# Mutating an antibody Fv against a Nitrospina PRC-barrel protein

The target is a PRC-barrel domain protein from Nitrospina sp., and the binder is an antibody Fv. Every structure and outcome here is a computed prediction, untested by experiment.

Target: MTPSPLLYIKDNIYNLRALDRIVGGYLYDSMNDEVGRVKGLMVEPETYRTRYLVYVNGGMMFTEGKIIILPREMYDPIDSARIKSSKKRESIQQAPSPRDFDHLTREDEMLILGYFDLKPYWDTETNESLAL

Starting design: VH: DVQLQESGPSLVKPSQTLSLTCSVTGDTSRDDEWSWIRKFPGNRLEYMGYVNIKGKTNYNPSLKSRISITRDTSKNQYYLDLNSVTTEDTATYYCANGDLSYWGQGTLVTVSA VL: DIVLTQSPATLSVTPGNSVSLSCRASQSISLYLHWYQQKSHESPRLLIKYAQLLQSGIPSRFSGSGSGTDFTLSINSVETEDFGMYFCQQSKSYPWTFGGGTKLEIK

Computed backbone of the complex, before any changes:
């Protein structure tokens, strides 16, 4: 298992682009149903480029919540408080979760990205994913 | 929906160039690469190579001096040229997208005198 | 090149029984292993990508497991439509390679 090099960011730090400062905001699905509150971001170590948002699904009185890691390609920030996904809540909720969030692996990322029909971004030889 | 269709001659003589066309229809907005694969008699599959939307190619080293994969984006067509064929190039030829999730129907090419 | 060795070469099974097909890589390919089905006179159909992700439209009786060098495709309660060839394919390193295939046939 290969450790993921990404950093987990739980605060809206200035190293992030302004549009990516969404921690504490709410994620909505394609039908405008609330999905969950953004707990943090997984970002590239050098550039602070956001690769995923992280939220916890569920987590009632006697049940543990499920950590969901949603790829950047699957959502658009409207503002710091509201983030919209093109996916339905049920589809997002069924995404693979990492086995151990504290030790995220590239294999965990491959399964998450593959579930959403995305290629592993580290396999591309160019930076075409930088649309700005 | 994406559809791929291979076309070209079914019989090629040794030493000639095998030339095939892959015609692509449907929504290709998510596809950056187009691949050629062949299946030999006896069920052996060989990945031949790809061309991407920027024209970059990557060829199986076993074919690198003989293979050319090109494109015409205005026609949504992708072309395979394999030079100096022998009877060992007899196979069913497929085109597919970059991650091989969509395949054409395949076209059998026989190399025979 | 990365060699993928599939076993057995032929697997005879009575419909309703479960089977497992093996694919072994000559070096670690992480989860870069994909499974295809090819029936007579048809193109290959992607069943599973990244060792375990079942593709849309594929029956839930198919599943995949493994990582690194040892991979398994499992078919729970084989149906008559499942007979045909099964290939594994690696996408870790170019050139991409396929296994020699397993023929699943009626017993």
């Amino acid at each position: 298992m290969t450790p993921s090099p990404l950093l987990y960011i739980k605060d809206n730090i200035y190293n992030l682009r302004a549009l990516d400062r969404i921690v504490g905001g709410y994620l909505y699905d394609s039908m405008n149903d609330e999905v969950g509150r953004v707990k943090g971001l997984m970002v590239e170590p050098e550039t602070y480029r956001t690769r995923y948002l992280v939220y916890v699904n569920g987590g009632m009185m006697f049940t543990e919540g499920k950590i969901i890691i949603l790829p950047r390609e699957m959502y658009d920030p409207i503002d710091s408080a509201r983030i919209k996904s093109s996916k339905k809540r049920e589809s997002i909720q069924q995404a693979p979760s990492p086995r151990d969030f504290d030790h995220l692996t590239r294999e965990d990322e491959m399964l998450i990205l593959g579930y959403f029909d995305l290629k592993p971004y580290w396999d591309t030889e160019t930076n075409e994913s930088l649309a700005l | 929906d994406v559809q791929l269709q291979e076309s070209g001659p079914s019989l090629v003589k040794p030493s000639q160039t095998l030339s095939l066309t892959c015609s692509v229809t449907g929504d290709t907005s998510r596809d950056d690469e187009w691949s050629w694969i062949r299946k030999f008699p006896g069920n052996r599959l060989e990945y031949m190579g790809y061309v991407n939307i920027k024209g970059k190619t990557n060829y199986n080293p076993s074919l690198k001096s003989r293979i050319s994969i090109t494109r015409d984006t205005s026609k949504n067509q992708y072309y395979l040229d394999l030079n100096s064929v022998t009877t060992e190039d007899t196979a069913t030829y497929y085109c597919a997208n970059g991650d091989l999730s969509y395949w054409g129907q395949g076209t059998l090419v026989t190399v025979s005198a | 090149d990365i060699v993928l060795t599939q076993s057995p070469a032929t697997l005879s099974v009575t419909p309703g029984n479960s089977v497992s097909l093996s694919c072994r890589a000559s070096q670690s390919i992480s989860l870069y292993l994909h499974w295809y089905q090819q029936k007579s006179h048809e193109s290959p159909r992607l069943l599973i990508k990244y060792a375990q992700l079942l593709q849309s439209g594929i029956p839930s009786r198919f599943s995949g497991s493994g990582s690194g060098t040892d991979f398994t495709l499992s078919i729970n309660s084989v149906e008559t439509e499942d007979f045909g060839m099964y290939f594994c394919q690696q996408s870790k390193s170019y050139p991409w390679t396929f296994g020699g295939g397993t023929k699943l046939e009626i017993k």

Numbering is sequential along each chain. Binder residues are labelled heavy or light, and all others belong to the target.

The light chain makes most of the starting contacts. Light Leu31, Tyr50, Gln52 and Leu53 cover a helical patch formed by the target's Glu107, Met110, Leu111 and Gly114. Light Ser30 hydrogen-bonds to Glu107, and light Tyr32 to Trp122 and Asp123. Salt bridges join light Lys49 to Asp117 and heavy Glu33 to Lys119, both in a target loop. This is the first working design, and a candidate replaces it only when predicted to do better.

## 1. Light Tyr32Leu

The light Tyr32Leu variant's predicted binding falls far below the working design's. The tyrosine rests against Met110 and Asp123 while hydrogen-bonding to Trp122 and Asp123. With leucine, no reliable pose emerges, perhaps because the site needs both the ring and its hydroxyl.

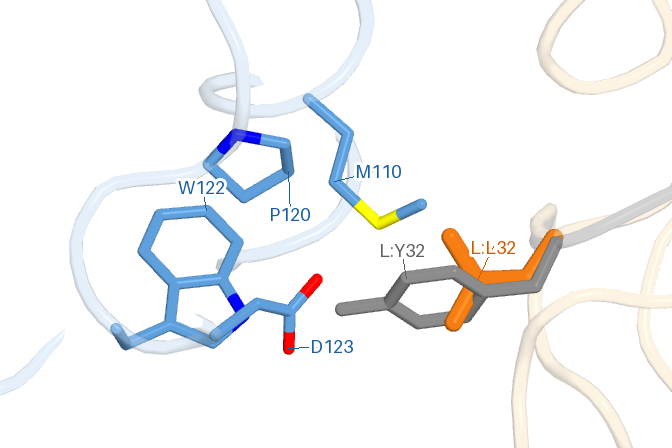
Light Tyr32Leu laid onto the earlier pose, with the old side chain gray, the new one orange and target Met110, Pro120, Trp122 and Asp123 blue. The close-ups each come from a single predicted structure, whose polar contacts are dashed; the text goes by what most predictions agree on, which may be fewer bonds.

## 2. Light Ser30His

Light Ser30His greatly weakens predicted binding. Serine offers a hydrogen bond to Glu107, whereas the histidine variant cannot be placed with confidence. The contacts do not show whether that bond has anything to do with the drop.

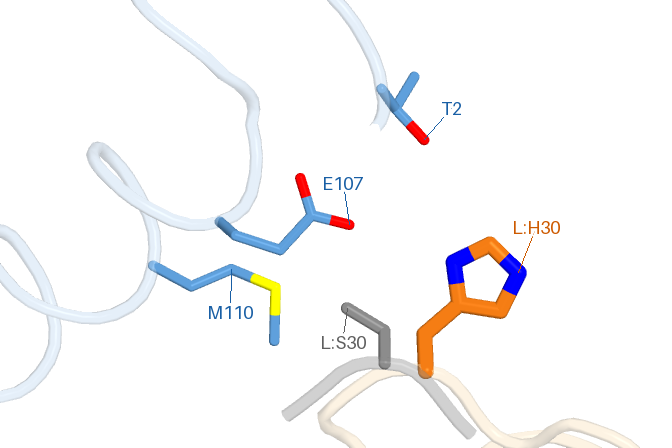
Light Ser30His beside target Thr2, Glu107 and Met110.

## 3. Heavy Lys54Asp and light Ser30Arg

Heavy Lys54Asp and light Ser30Arg render the modelled binder far less sticky. The first reverses a charge that grazes Glu128, and the second replaces the serine bonded to Glu107. Arginine might seem a natural partner for that glutamate, but no dependable pose results, and neither mutation can be blamed alone.

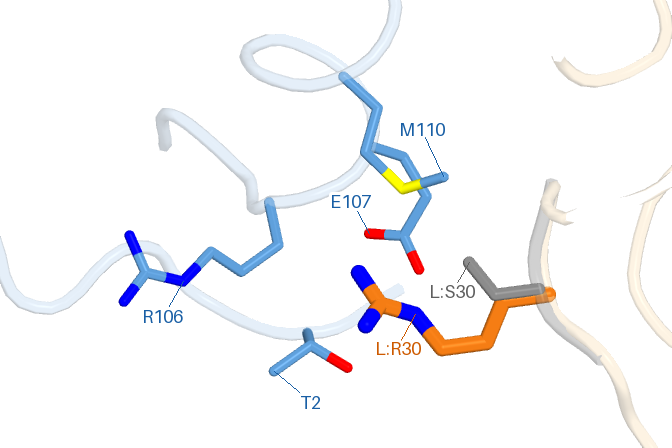
Light Ser30Arg laid onto the earlier pose, near target Arg106, Glu107 and Met110.

## 4. Heavy Asp99Leu

Against the working design, heavy Asp99Leu wins on predicted affinity. The aspartate, in CDR-H3, has no lasting contact with the target, while leucine lies against Lys119. It probably suits the lysine's hydrocarbon stem, the charged tip being already paired with heavy Glu33. The mutation carries forward.

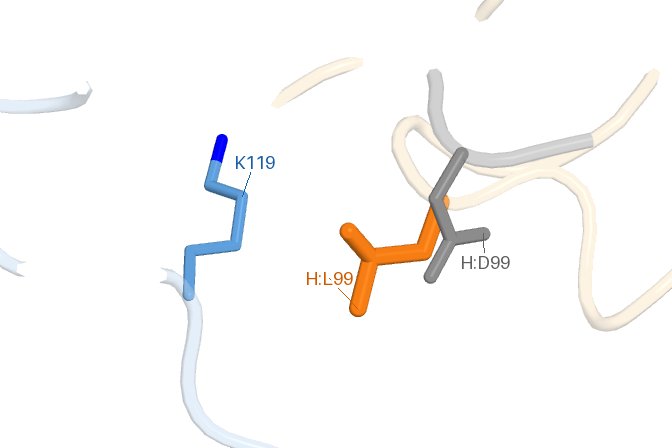
Heavy Asp99Leu beside target Lys119.

## 5. Light Tyr50Trp and light Gln55Gly

With light Tyr50Trp and Gln55Gly, the complex is expected to be tighter. Tryptophan keeps the tyrosine's contacts with Met110 and Gly114 and also reaches Pro120. Elsewhere, heavy Leu99 now meets Asp117, light Tyr32 meets Pro120 and light Leu53 meets Tyr115. The hydrogen bonds from light Ser30 to Glu107 and light Tyr32 to Trp122 disappear, as does light Lys49's packing against Gly114.

The larger ring is a plausible cause, since light position 55 has no steady contact before or after, but the mutations are not tested apart. Both carry forward.

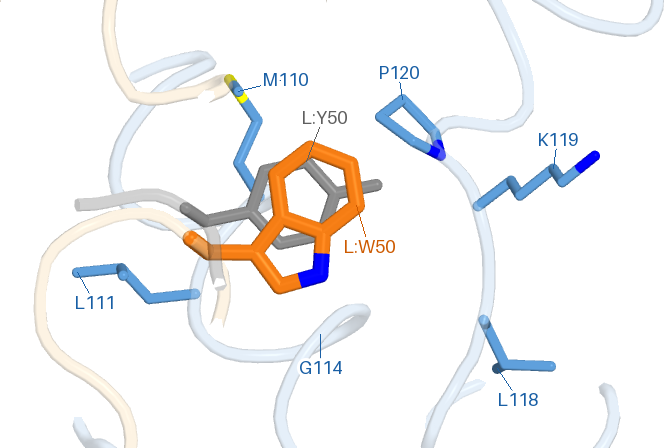
Light Tyr50Trp among target Met110, Leu111, Gly114 and Pro120.

## 6. Heavy Arg30Tyr and light Trp50Phe

Heavy Arg30Tyr with light Trp50Phe is predicted to weaken binding sharply. Heavy position 30 loses its faint contact with Met74 and Phe116. Phenylalanine still covers Met110 and Gly114 but misses Pro120, and light Leu53 leaves Tyr115, although light Tyr32 regains its bond to Trp122. The smaller ring may account for part of the loss.

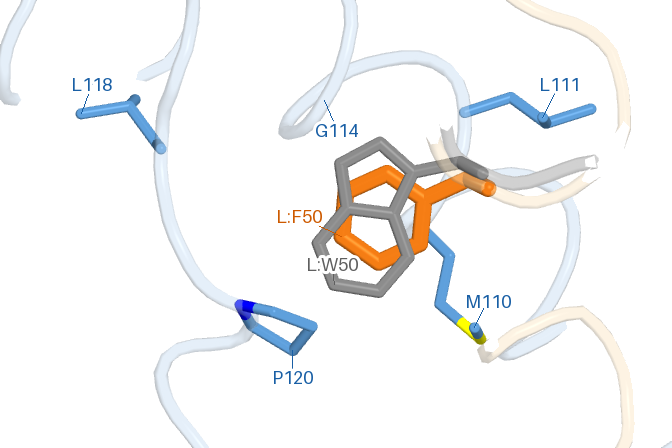
Light Trp50Phe with target Met110, Gly114 and Pro120.

## 7. Heavy Asp32Tyr and light Tyr32His

The variant with heavy Asp32Tyr and light Tyr32His underperforms the working design in computed binding. The pose moves, and heavy position 32 trades a glancing contact with Lys119 for packing against Leu130. Light His32 keeps Met110 but loses Pro120 and Asp123, hydrogen bond included, which may outweigh the new contact.

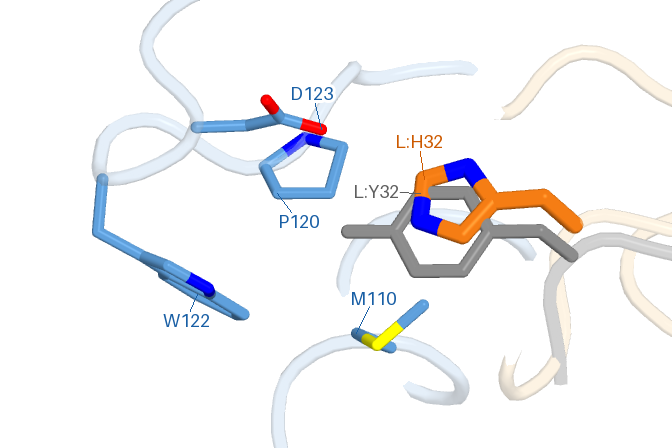
Light Tyr32His with target Met110, Pro120, Trp122 and Asp123.

## 8. Light Tyr32Trp

Light Tyr32Trp severely weakens modelled binding. Tyrosine fits against Met110, Pro120 and Asp123, bonding to the last, while tryptophan yields no trustworthy pose. Aromatic character alone appears insufficient here.

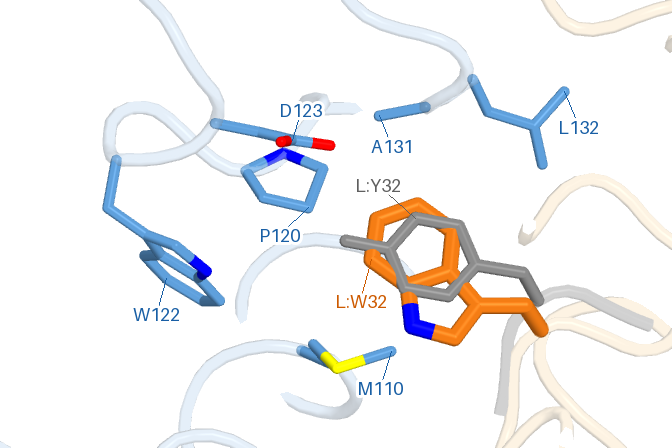
Light Tyr32Trp amid target Met110, Pro120, Trp122 and Asp123.

## 9. Light Trp50Leu

Light Trp50Leu makes the binder much less sticky in the prediction. Leucine holds Met110 and finds Leu132 in an altered pose, but gives up Gly114 and Pro120. Heavy Leu99 also loses Asp117, and light Tyr32 no longer nestles against Pro120 or Asp123. Glycine leaves the helix surface exposed, and a broad, flat ring probably covers it better than a branched chain.

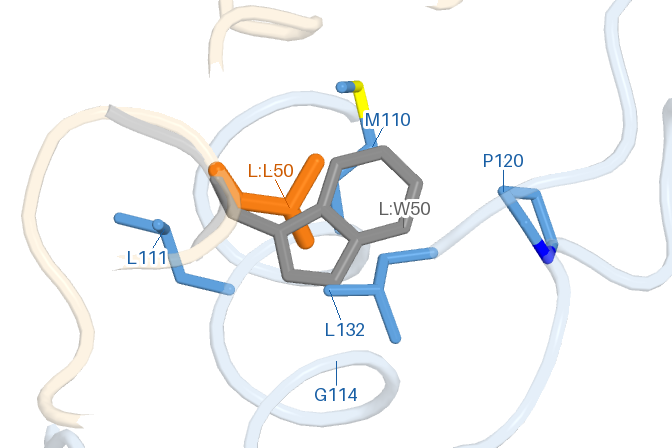
Light Trp50Leu with target Met110, Gly114, Pro120 and Leu132.

## 10. Light Ser30Tyr and light Trp50Tyr

Against the working design, light Ser30Tyr with light Trp50Tyr loses on predicted affinity. Light Ser30 only brushes Glu107 and Met110, and its replacement brushes Glu107 alone. Light Tyr50 retains Met110 and Gly114 without Pro120, again suggesting that tryptophan's reach matters, though either mutation could contribute.

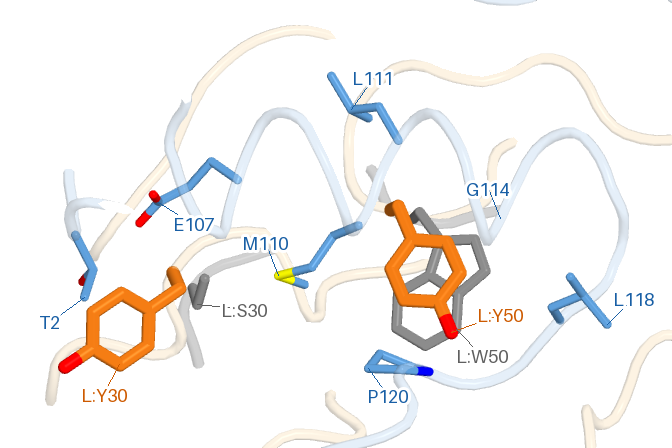
Light Trp50Tyr and Ser30Tyr with target Glu107, Met110, Gly114 and Pro120.

## 11. Light Leu31Ile

The complex bearing light Leu31Ile is expected to be far looser. Leucine sits against Glu107, Met110 and Leu111, yet its isomer gives no convincing pose. Branching nearer the backbone may fit this helix poorly or disturb the binder's loop.

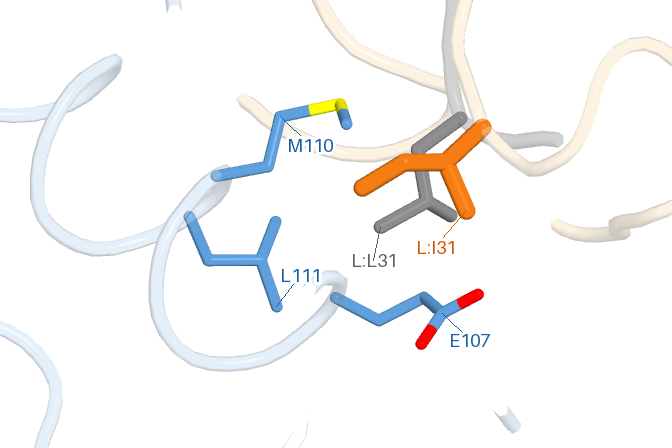
Light Leu31Ile beside target Glu107, Met110 and Leu111.

## 12. Heavy Arg30Ile and light Lys49His

Heavy Arg30Ile with light Lys49His is predicted to weaken binding. Light Lys49, a framework residue, forms a salt bridge with Asp117 and a hydrogen bond to the Gly114 backbone. The shorter, mostly neutral histidine hardly reaches either. That is a likely cost, although heavy position 30 also loses its slight contact with Met74 and Phe116.

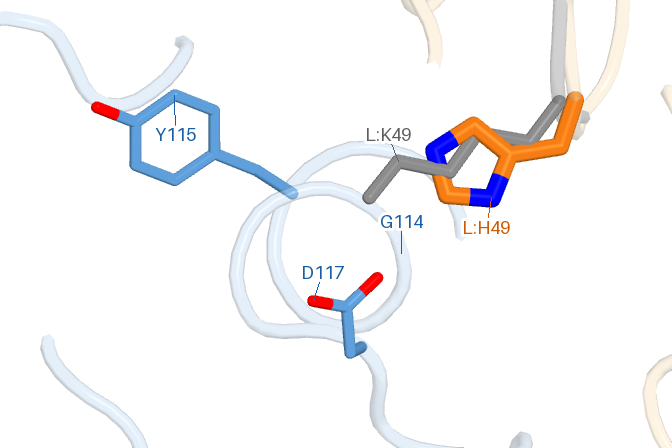
Light Lys49His with target Gly114, Tyr115 and Asp117.

## 13. Heavy Leu99Lys and light Tyr32His

The variant with heavy Leu99Lys and light Tyr32His trails the working design by a wide margin in computed binding. The binder repositions, and heavy position 99 exchanges Asp117 and Lys119 for Ala131 and Leu132. Light His32 keeps only Met110, light Trp96 picks up Leu130, and heavy Glu33 loses its salt bridge. Repulsion between the new lysine and Lys119 may compound the loss of the tyrosine.

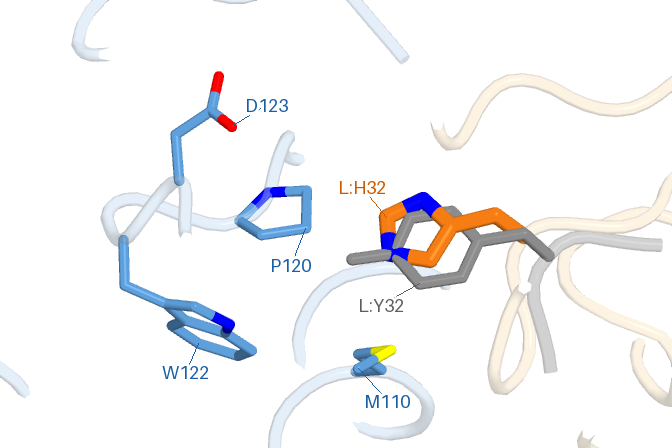
Light Tyr32His near target Met110, Pro120, Trp122 and Asp123.

## 14. Heavy Glu33Asp

Heavy Glu33Asp weakens predicted binding. The salt bridge to Lys119 survives and light Lys92 gains one with Asp123, but the pose changes. The shorter side chain may hold Lys119 only at the expense of fit elsewhere.

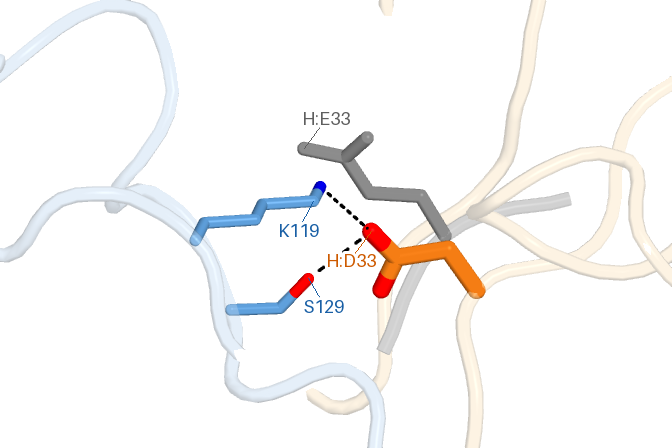
Heavy Glu33Asp with target Lys119 and Ser129.

## 15. Light Trp96Tyr

Light Trp96Tyr renders the modelled binder stickier. The tryptophan, in CDR-L3, has no persistent target contact, and tyrosine only skims Lys119. So small a change in contacts does not explain the gain. The mutation carries forward.

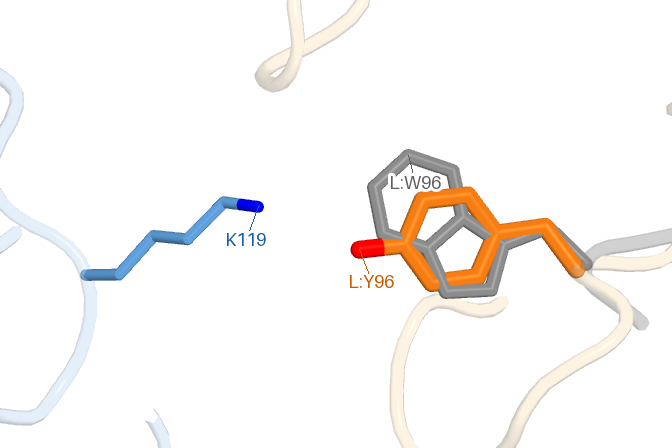
Light Trp96Tyr near target Lys119.

## 16. Light Leu53Phe

Against the working design, light Leu53Phe loses heavily on predicted affinity. Leucine tucks against Leu111, Gly114 and Tyr115, while phenylalanine leaves the pose uncertain. The rigid ring may be too large for this spot.

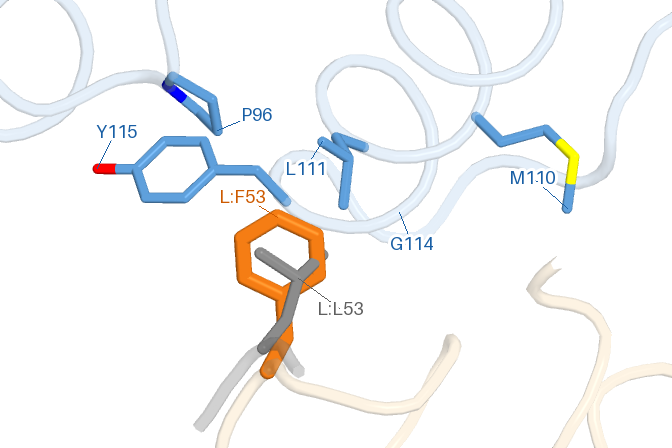
Light Leu53Phe with target Pro96, Leu111, Gly114 and Tyr115.

## 17. Light Tyr32Asp and light Leu53Ile

With light Tyr32Asp and Leu53Ile, the complex is expected to be much looser. In the working design, light Tyr32 bonds to both Trp122 and Asp123, and light Leu53 lies along the helix. The variant has no reliable placement. Aspartate could repel Asp123 and isoleucine could fit the helix badly, but their effects cannot be separated.

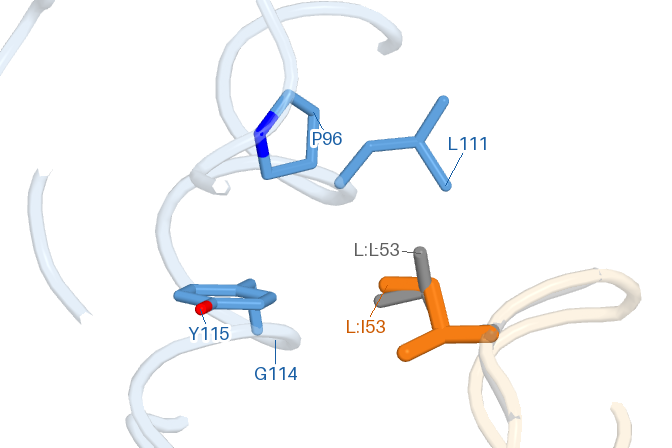
Light Leu53Ile laid onto the earlier pose, with target Pro96, Leu111, Gly114 and Tyr115.

## The final design

The best design is candidate 15, which carries heavy Asp99Leu and light Tyr50Trp, Gln55Gly and Trp96Tyr. It is predicted to bind far better than the start, and its interface is modelled with confidence.

Final design: VH: DVQLQESGPSLVKPSQTLSLTCSVTGDTSRDDEWSWIRKFPGNRLEYMGYVNIKGKTNYNPSLKSRISITRDTSKNQYYLDLNSVTTEDTATYYCANGLLSYWGQGTLVTVSA VL: DIVLTQSPATLSVTPGNSVSLSCRASQSISLYLHWYQQKSHESPRLLIKWAQLLGSGIPSRFSGSGSGTDFTLSINSVETEDFGMYFCQQSKSYPYTFGGGTKLEIK

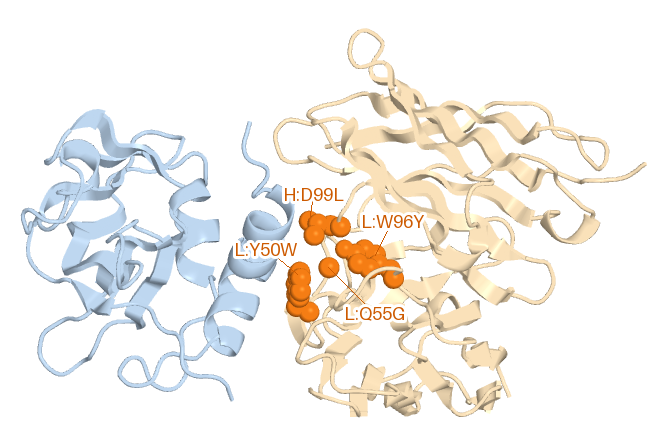
The final complex, with the target pale blue, the binder pale orange and side chains that differ from the start as orange spheres.

## What this target wants

The predictions favor closely fitted nonpolar cover over the target's Met110, Leu111, Gly114, Tyr115 and Pro120. That means leucines at light 31 and 53 and a broad tryptophan at light 50, with light Gln52 resting against Leu111. At light 32 they favor tyrosine, which combines ring packing with hydrogen bonds to Trp122 and Asp123.

Along the target loop, they favor long, complementary charges, with light Lys49 facing Asp117 and heavy Glu33 facing Lys119. A nonpolar leucine at heavy 99 packs beside these pairs, and tyrosine is preferred to tryptophan at light 96 for unclear reasons.

They argue against replacing light Tyr32, shrinking light Trp50, or placing phenylalanine at light 53 or histidine at light 30. Even conservative swaps such as light Leu31Ile and heavy Glu33Asp lower predicted affinity, so side-chain shape and length appear to matter alongside chemical class.